A tyrosine stands out on one strand of our target, a DUF1990 domain-containing protein from Amycolatopsis, its ring offering both a flat face and a hydroxyl. Facing this site is a helical minibinder of 84 residues. Every structure and binding outcome here is computed, not measured.

Target: MSATTEPPGNGSRSLLDHYAPECDFGFTEHQLVAAPARVTYLTVGQLRSAHLRSPVLGALTWARGLPVRLRPDQATPAFEELLLGARWVLLGERPGREIALGAAGRFWTPEPTWQPVTAAEFACYARPRTGTVALSFAVLPYERDQSVLTFETRLTVRDPVARRWAEAYWGAIKPAARLIARQILHAINDEATGRRARR

Starting binder: MSFAERALDYALKYGDDEELRDRYLNLYLSLAFRKGDRGKPEKLLKALEKIKKNDPKNFKRYLDKVKFLVKNDPDFDPSFFDRF

Co-folded model of the target and the binder:
């Protein structure tokens, strides 16, 4: 969980602390990257540039090469379908440090629906029978020529009845979602270290 | 030295840079909690006490992050937080 924040307001430390401060569910995964923080962050930015609508889609594209080798049955895990299907909006970016994306919809059902949302309305989004998903990549220097890359996701479902269903959904998929996040981080690490070597 | 312990060392090293200290302290909590503190709460207690000493004005925010991390963990004793 990243705690450092841009100063958008009093006391907020990270982009997700600003956009999803009272989330109901989530997790954080960390990956030690054998590249300096600037290289690691540029690699995350390259994913965004290559996939104009979503850097998450770019990261999954890179990771799919690796997961395809690990998943002969072709079943698509629910969290991967969430990442691919959501209508992501850029919540914000602190260059060299973190980037955050958000989406709003009913994601805990077999046929997820997604609604448009703006960054301005995201933190206060409270439509019935919907929730928000926020995610971020954050990079922190580590040792001489390494960095820590962090994936964090936060899910907020303010409707109490919907939240019970979202809780059951999340309980079922969270272990696989953490694995998918690790695969995404590994793919970014592989690219960042290969990119560093090409320099 | 472990990944988590190195993060704490970096936080202490950058004590004058509030932003960087905060980022390393949060990394420390995230790593240390995941690896050891469920069954050995003394490491988590020691970590929170070090954070309180090093960043007392922001301590409540770190404590709240730990509460978030364990709020759906049936194996974590919520009375742990009574000491703070």
């Amino acid at each position: 969980m990243s705690a450092t924040t841009e100063p958008p307001g009093n006391g907020s430390r990270s982009l997700l602390d600003h956009y999803a401060p009272e989330c109901d569910f989530g997790f954080t995964e960390h990956q030690l990257v054998a590249a300096p923080a600037r290289v690691t962050y540029l690699t995350v930015g390259q994913l965004r540039s290559a996939h104009l609508r979503s850097p998450v889609l770019g990261a999954l594209t890179w990771a799919r090469g690796l997961p395809v080798r690990l998943r002969p049955d072709q079943a698509t895990p629910a969290f991967e379908e969430l990442l691919l299907g959501a209508r992501w909006v850029l919540l914000g970016e602190r260059p060299g440090r973190e980037i955050a994306l958000g989406a709003a919809g009913r994601f805990w059902t077999p046929e997820p629906t997604w609604q448009p949302v703006t960054a301005a309305e995201f933190a206060c989004y409270a439509r019935p029978r919907t929730g928000t998903v926020a995610l971020s990549f954050a990079v922190l220097p580590y040792e001489r020529d390494q960095s820590v890359l962090t994936f964090e996701t936060r899910l907020t479902v303010r409707d109490p009845v919907a939240r019970r269903w979202a809780e059951a959904y999340w309980g079922a998929i969270k272990p696989a979602a953490r694995l998918i996040a690790r695969q995404i981080l590994h793919a970014i690490n592989d690219e960042a270290t290969g990119r560093r070597a090409r320099r | 030295m472990s990944f988590a312990e190195r993060a704490l060392d970096y936080a202490l090293k950058y004590g004058d840079d509030e932003e960087l200290r905060d980022r390393y302290l949060n990394l420390y909590l995230s790593l240390a909690f995941r690896k050891g503190d469920r069954g050995k709460p003394e490491k988590l207690l020691k970590a929170l006490e070090k954070i309180k000493k090093n960043d007392p004005k922001n301590f409540k925010r770190y404590l709240d992050k730990v509460k978030f991390l364990v709020k759906n963990d049936p194996d974590f004793d919520p009375s742990f937080f009574d000491r703070f």

Each design changes the best binder so far, called the parent, and is compared with it.

## Design 1

Tyr24→Ile with Asn26→Glu raises a flag: a large predicted loss of affinity. In the parent, Tyr24 on the second helix rests against target Leu140 and hydrogen-bonds to the backbone of target Pro141, while Asn26 has no lasting partner. Isoleucine lacks the hydroxyl, a plausible cause, but the variant cannot be placed reliably on the target.

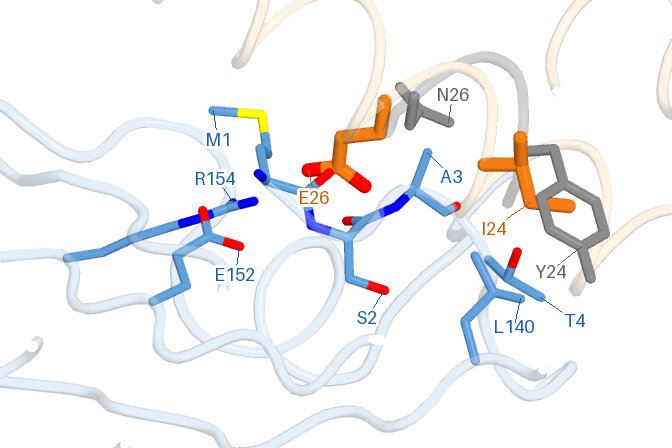
Tyr24→Ile and Asn26→Glu overlaid on the parent's pose near target Leu140, Glu152 and Arg154, with old side chains gray, new ones orange and target residues blue. Dashes in these pictures mark polar contacts in a single prediction; some don't hold up in repeat predictions, and the text doesn't count them.

## Design 2

The thing to know about Phe3→Tyr with Glu19→Lys is that it greatly weakens the predicted interaction. Phe3, on the first helix, lies against target Tyr142 and Val148, and Glu19 forms a salt bridge with target Arg97. No dependable pose emerges. Lysine would repel that arginine, though the new hydroxyl at position 3 could also matter.

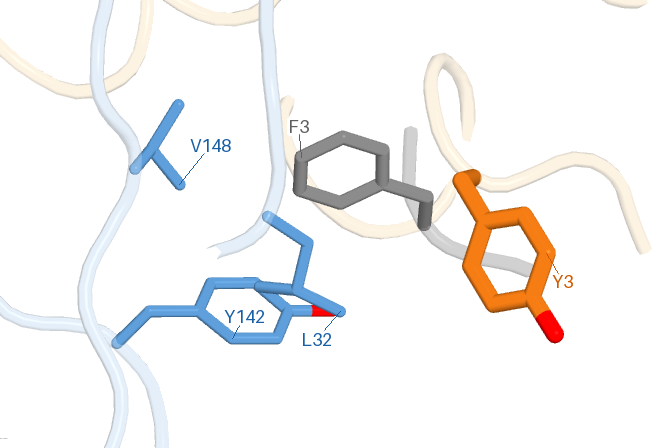
Phe3→Tyr overlaid on the parent's pose beside target Leu32, Tyr142 and Val148.

## Design 3

Tyr24→Arg and Lys71→Val have a clear consequence for modelled complex formation: a large loss. The pose becomes uncertain. Lys71, on the fourth helix, only grazes target Cys23, so suspicion falls on trading the ring beside target Leu140 for a flexible, charged chain.

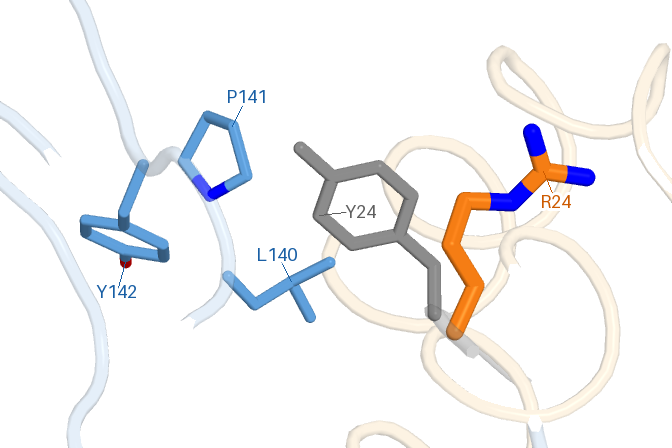
Tyr24→Arg overlaid on the parent's pose by target Leu140, Pro141 and Tyr142.

## Design 4

In the variant carrying Arg6→Trp, Asp22→Ile, Tyr24→Phe and Arg61→Thr, computed binding is far weaker than in the parent. No arrangement is trustworthy. Tryptophan cannot replace Arg6's salt bridge to target Glu143, and phenylalanine keeps Tyr24's ring without its hydroxyl. Either could matter; Asp22 and Arg61 have no regular target contacts to lose.

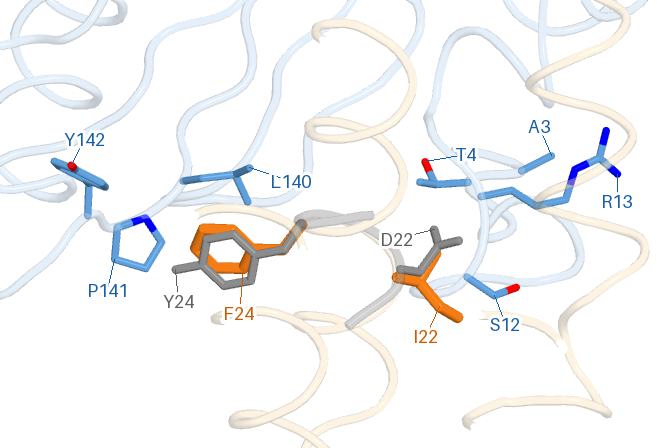
Tyr24→Phe and Asp22→Ile, with target Ser12, Leu140, Pro141 and Tyr142.

## Design 5

According to the prediction, Phe3→Leu with Leu8→Tyr makes the binder better at holding the target. Leucine keeps the contact with target Tyr142, though here not Val148, and position 8 stays off the interface. Elsewhere, binder Phe68 reaches target Arg154 and binder Asn72 reaches target Phe25, while binder Lys65 loses its salt bridge to target Asp17 and nears the like-charged Arg154. These mixed shifts do not identify a cause. This design becomes the parent.

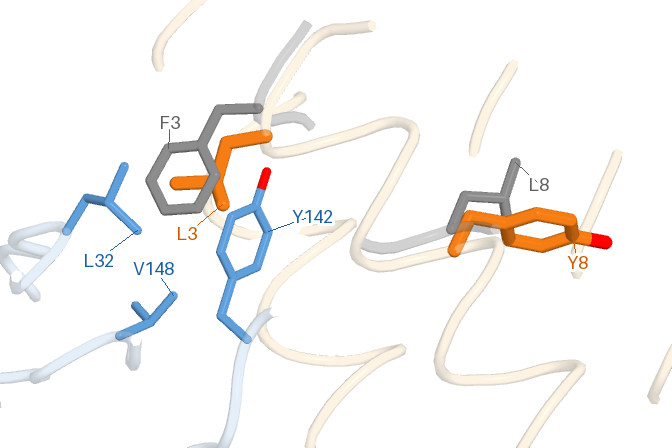
Phe3→Leu and Leu8→Tyr, with target Leu32, Tyr142 and Val148.

## Design 6

Given Leu25→Phe, Arg34→Gln, Lys53→Glu and Asn72→Gln, the binder is expected to bind more strongly. Arg34 pairs with target Glu29 but sits near the positive target Arg178; neutral glutamine instead hydrogen-bonds to the backbone of target Thr28. Relief of repulsion may help, though no change is tested alone. Gln72 lies against target Gly26, replacing Asn72's contacts with target Asp24 and Phe25. Positions 25 and 53 make no sustained contact. All four changes carry forward.

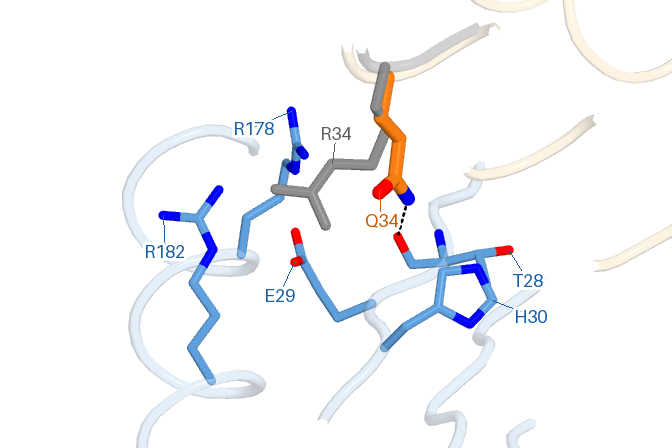
Arg34→Gln among target Thr28, Glu29, His30 and Arg178.

## Design 7

The flag on Leu31→Gln with Gln72→Gly is a predicted drop in affinity. Leu31 sits against target His30, which glutamine scarcely reaches, and glycine gives up the contact with target Gly26. The binder shifts, its Lys35 meeting the target while its Ser30 and Phe68 lose packing. Poorer coverage of the site may be responsible. The parent stays.

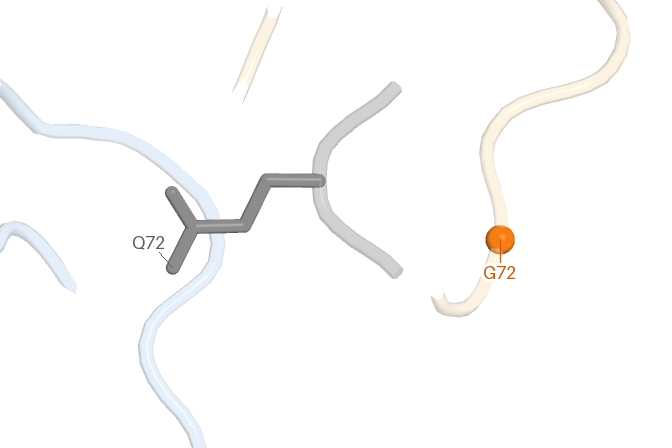
Gln72→Gly with the old binder overlaid on the new pose, and no target residue near enough to draw.

## Design 8

Arg6→Leu with Arg23→Ile sharply weakens the modelled interaction. Arg6 lies along target Tyr142 and pairs with target Glu143. Arg23, despite nearby target Arg97, covers target Leu140 and hydrogen-bonds to the backbone of target Val139. Neither nonpolar replacement can supply those polar links, which may be why no reliable pose appears.

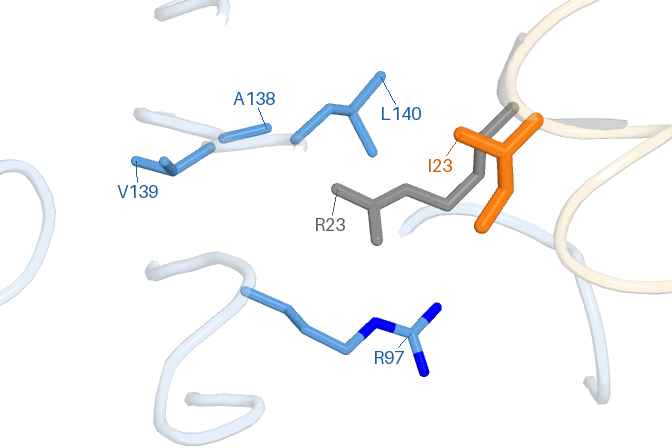
Arg23→Ile near target Arg97, Val139 and Leu140.

## Design 9

For Asp22→Leu with Leu31→Phe, the computed consequence is a large loss in binding. Leu22 gains contact with target Ser12, and Phe31 touches target His30 as leucine does. Binder Arg61 and Phe68 find new partners, while binder Gln72 leaves target Gly26. The contacts do not explain so large a decline.

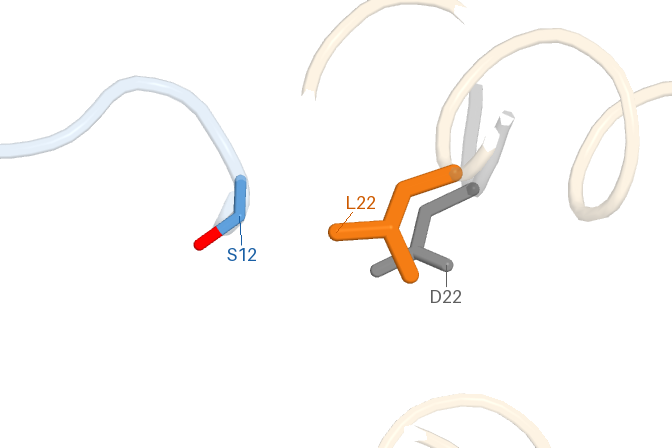
Asp22→Leu beside target Ser12.

## Design 10

With Ala4→Phe and Arg23→His, predicted binding is weaker than in the parent. Position 4 remains off the interface. Histidine still covers target Leu140, but hydrogen-bonds to the backbone of target Gly11 instead of Val139, and binder Glu19 stops packing against target Arg97. Removing the repulsion from Arg97 may not make up for the lost links.

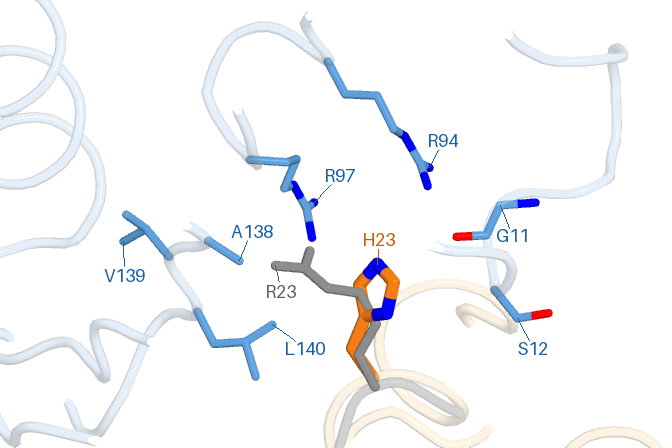
Arg23→His with target Gly11, Arg97, Val139 and Leu140.

## Design 11

The prediction has Tyr10→Leu with Leu27→Asp making the binder much worse at holding the target. Leu10 still meets target Tyr142 but loses tyrosine's hydrogen bond to the backbone of target Glu143. Leu27 nestles among target His30, Leu140 and Val148; aspartate retains only Leu140, and its charge probably suits this largely nonpolar patch poorly. The binder moves, breaking its Glu19 salt bridge to target Arg97.

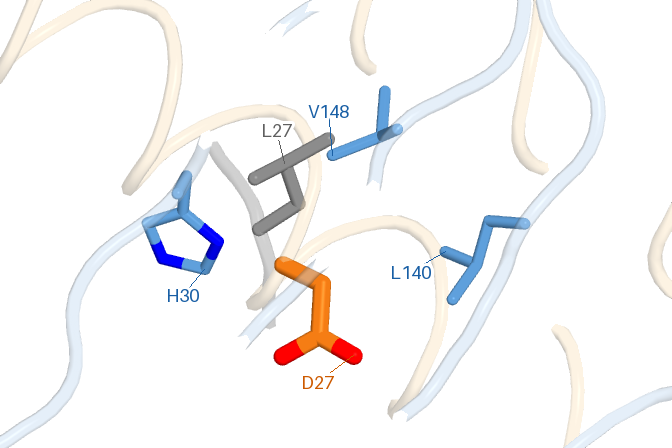
Leu27→Asp among target His30, Leu140 and Val148.

## Design 12

Changed by Leu3→Glu and Arg23→Lys, the binder is expected to bind far less strongly. Its placement becomes uncertain. Glutamate puts charge where this parent's Leu3 touches target Tyr142 and Val148. Lysine keeps the charge near target Arg97 but may not reproduce arginine's hydrogen bond to the target's Val139 backbone.

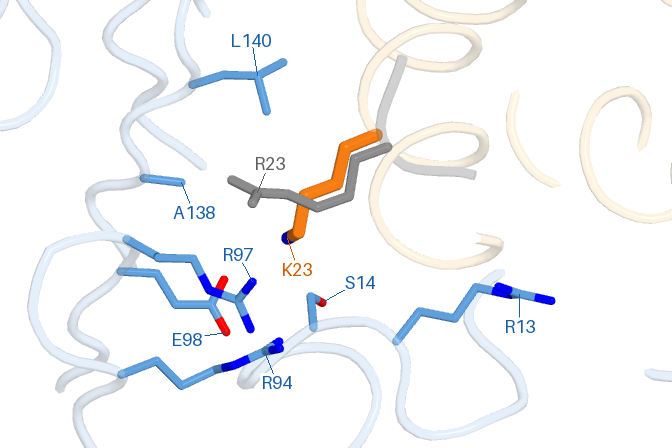
Arg23→Lys near target Arg94, Arg97, Glu98 and Leu140.

## Design 13

Tyr24→His with Leu27→Lys is flagged for a large predicted affinity loss. Again no pose is dependable. Histidine may be too short for Tyr24's bond to target Pro141, and lysine, like aspartate earlier, brings charge to the patch around target Leu140 and Val148.

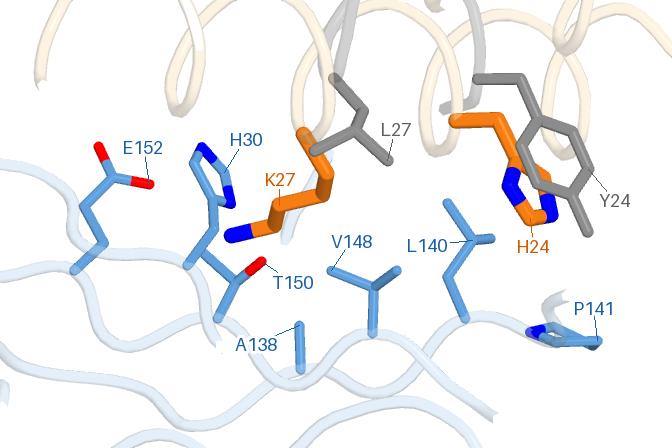
Leu27→Lys and Tyr24→His overlaid on the parent's pose by target His30, Leu140, Pro141 and Val148.

## Design 14

The point about Leu3→Asp with Ser30→Asp is that it weakens the computed interaction. Asp3 trades nonpolar packing for a hydrogen bond to target Tyr142, while Asp30 preserves serine's packing and hydrogen bond with target His30. Binder Leu31 loses that histidine, and binder Gln34 loses target Thr28. The new polar contact seems insufficient compensation.

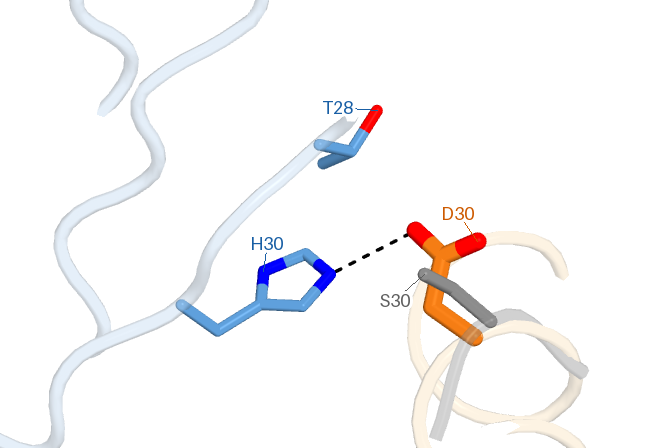
Ser30→Asp beside target Thr28 and His30.

## Design 15

Phe33→Val and Asp37→Val bring a gain in modelled complex formation. Neither second-helix position touches the target consistently, before or after, so contacts do not explain it. An effect on the binder's own shape is possible. This design becomes the parent.

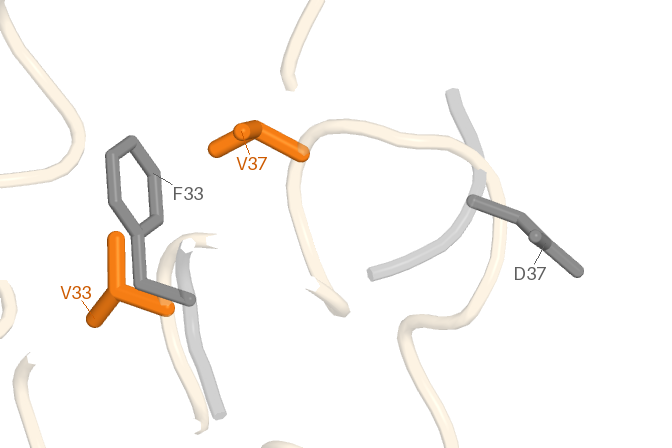
Asp37→Val and Phe33→Val with the old binder overlaid on the new pose, and no target residue near enough to draw.

## Design 16

In the Arg38→Lys and Asp82→Lys variant, predicted binding is about as strong as in the parent. Arg38 lies near the like-charged target Arg178, whereas lysine makes no persistent contact. Position 82, on the fifth helix, stays off the interface. Easing that repulsion brings no evident benefit, and the parent is kept.

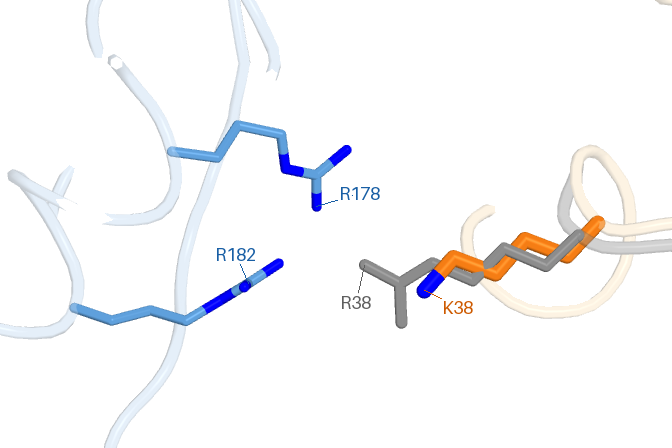
Arg38→Lys near target Arg178 and Arg182.

## What the target asks of a binder

Design 15 is the best overall, with a confident modelled interface and much better predicted binding than the start. It carries Phe3→Leu, Leu8→Tyr, Leu25→Phe, Phe33→Val, Arg34→Gln, Asp37→Val, Lys53→Glu and Asn72→Gln.

Final binder: MSLAERAYDYALKYGDDEELRDRYFNLYLSLAVQKGVRGKPEKLLKALEKIKENDPKNFKRYLDKVKFLVKQDPDFDPSFFDRF

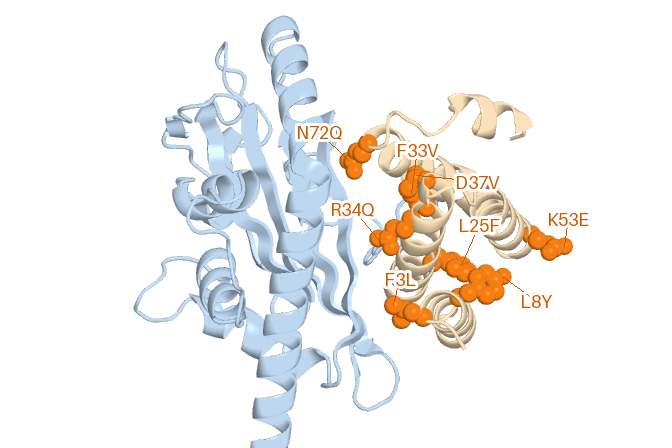
The final complex, target pale blue and binder pale orange, with side chains that differ from the start as orange spheres.

Because changes come in groups, preferences at single positions remain inferences. The predictions favor nonpolar cover from the binder: Leu3 on target Tyr142, Leu27 among target His30, Leu140 and Val148, and Leu31 on His30 beside the small, hydrogen-bonding binder Ser30.

They also favor long side chains that both pack and hydrogen-bond to the target's backbone: binder Tyr10 to Glu143, Arg23 to Val139 and Tyr24 to Pro141. Binder Arg6 and Glu19 supply opposite charges for target Glu143 and Arg97. At the edge, the favored design places neutral Gln34 by target Thr28, Phe68 against target Cys23 and Arg154, and Gln72 over target Phe25 and Gly26, with Lys65 again paired to target Asp17.

The predictions argue against charge at binder positions 3 and 27, reversing the charge at 19, and replacing Arg6, Arg23, Tyr24 or Leu31, even where the substitute looks chemically similar.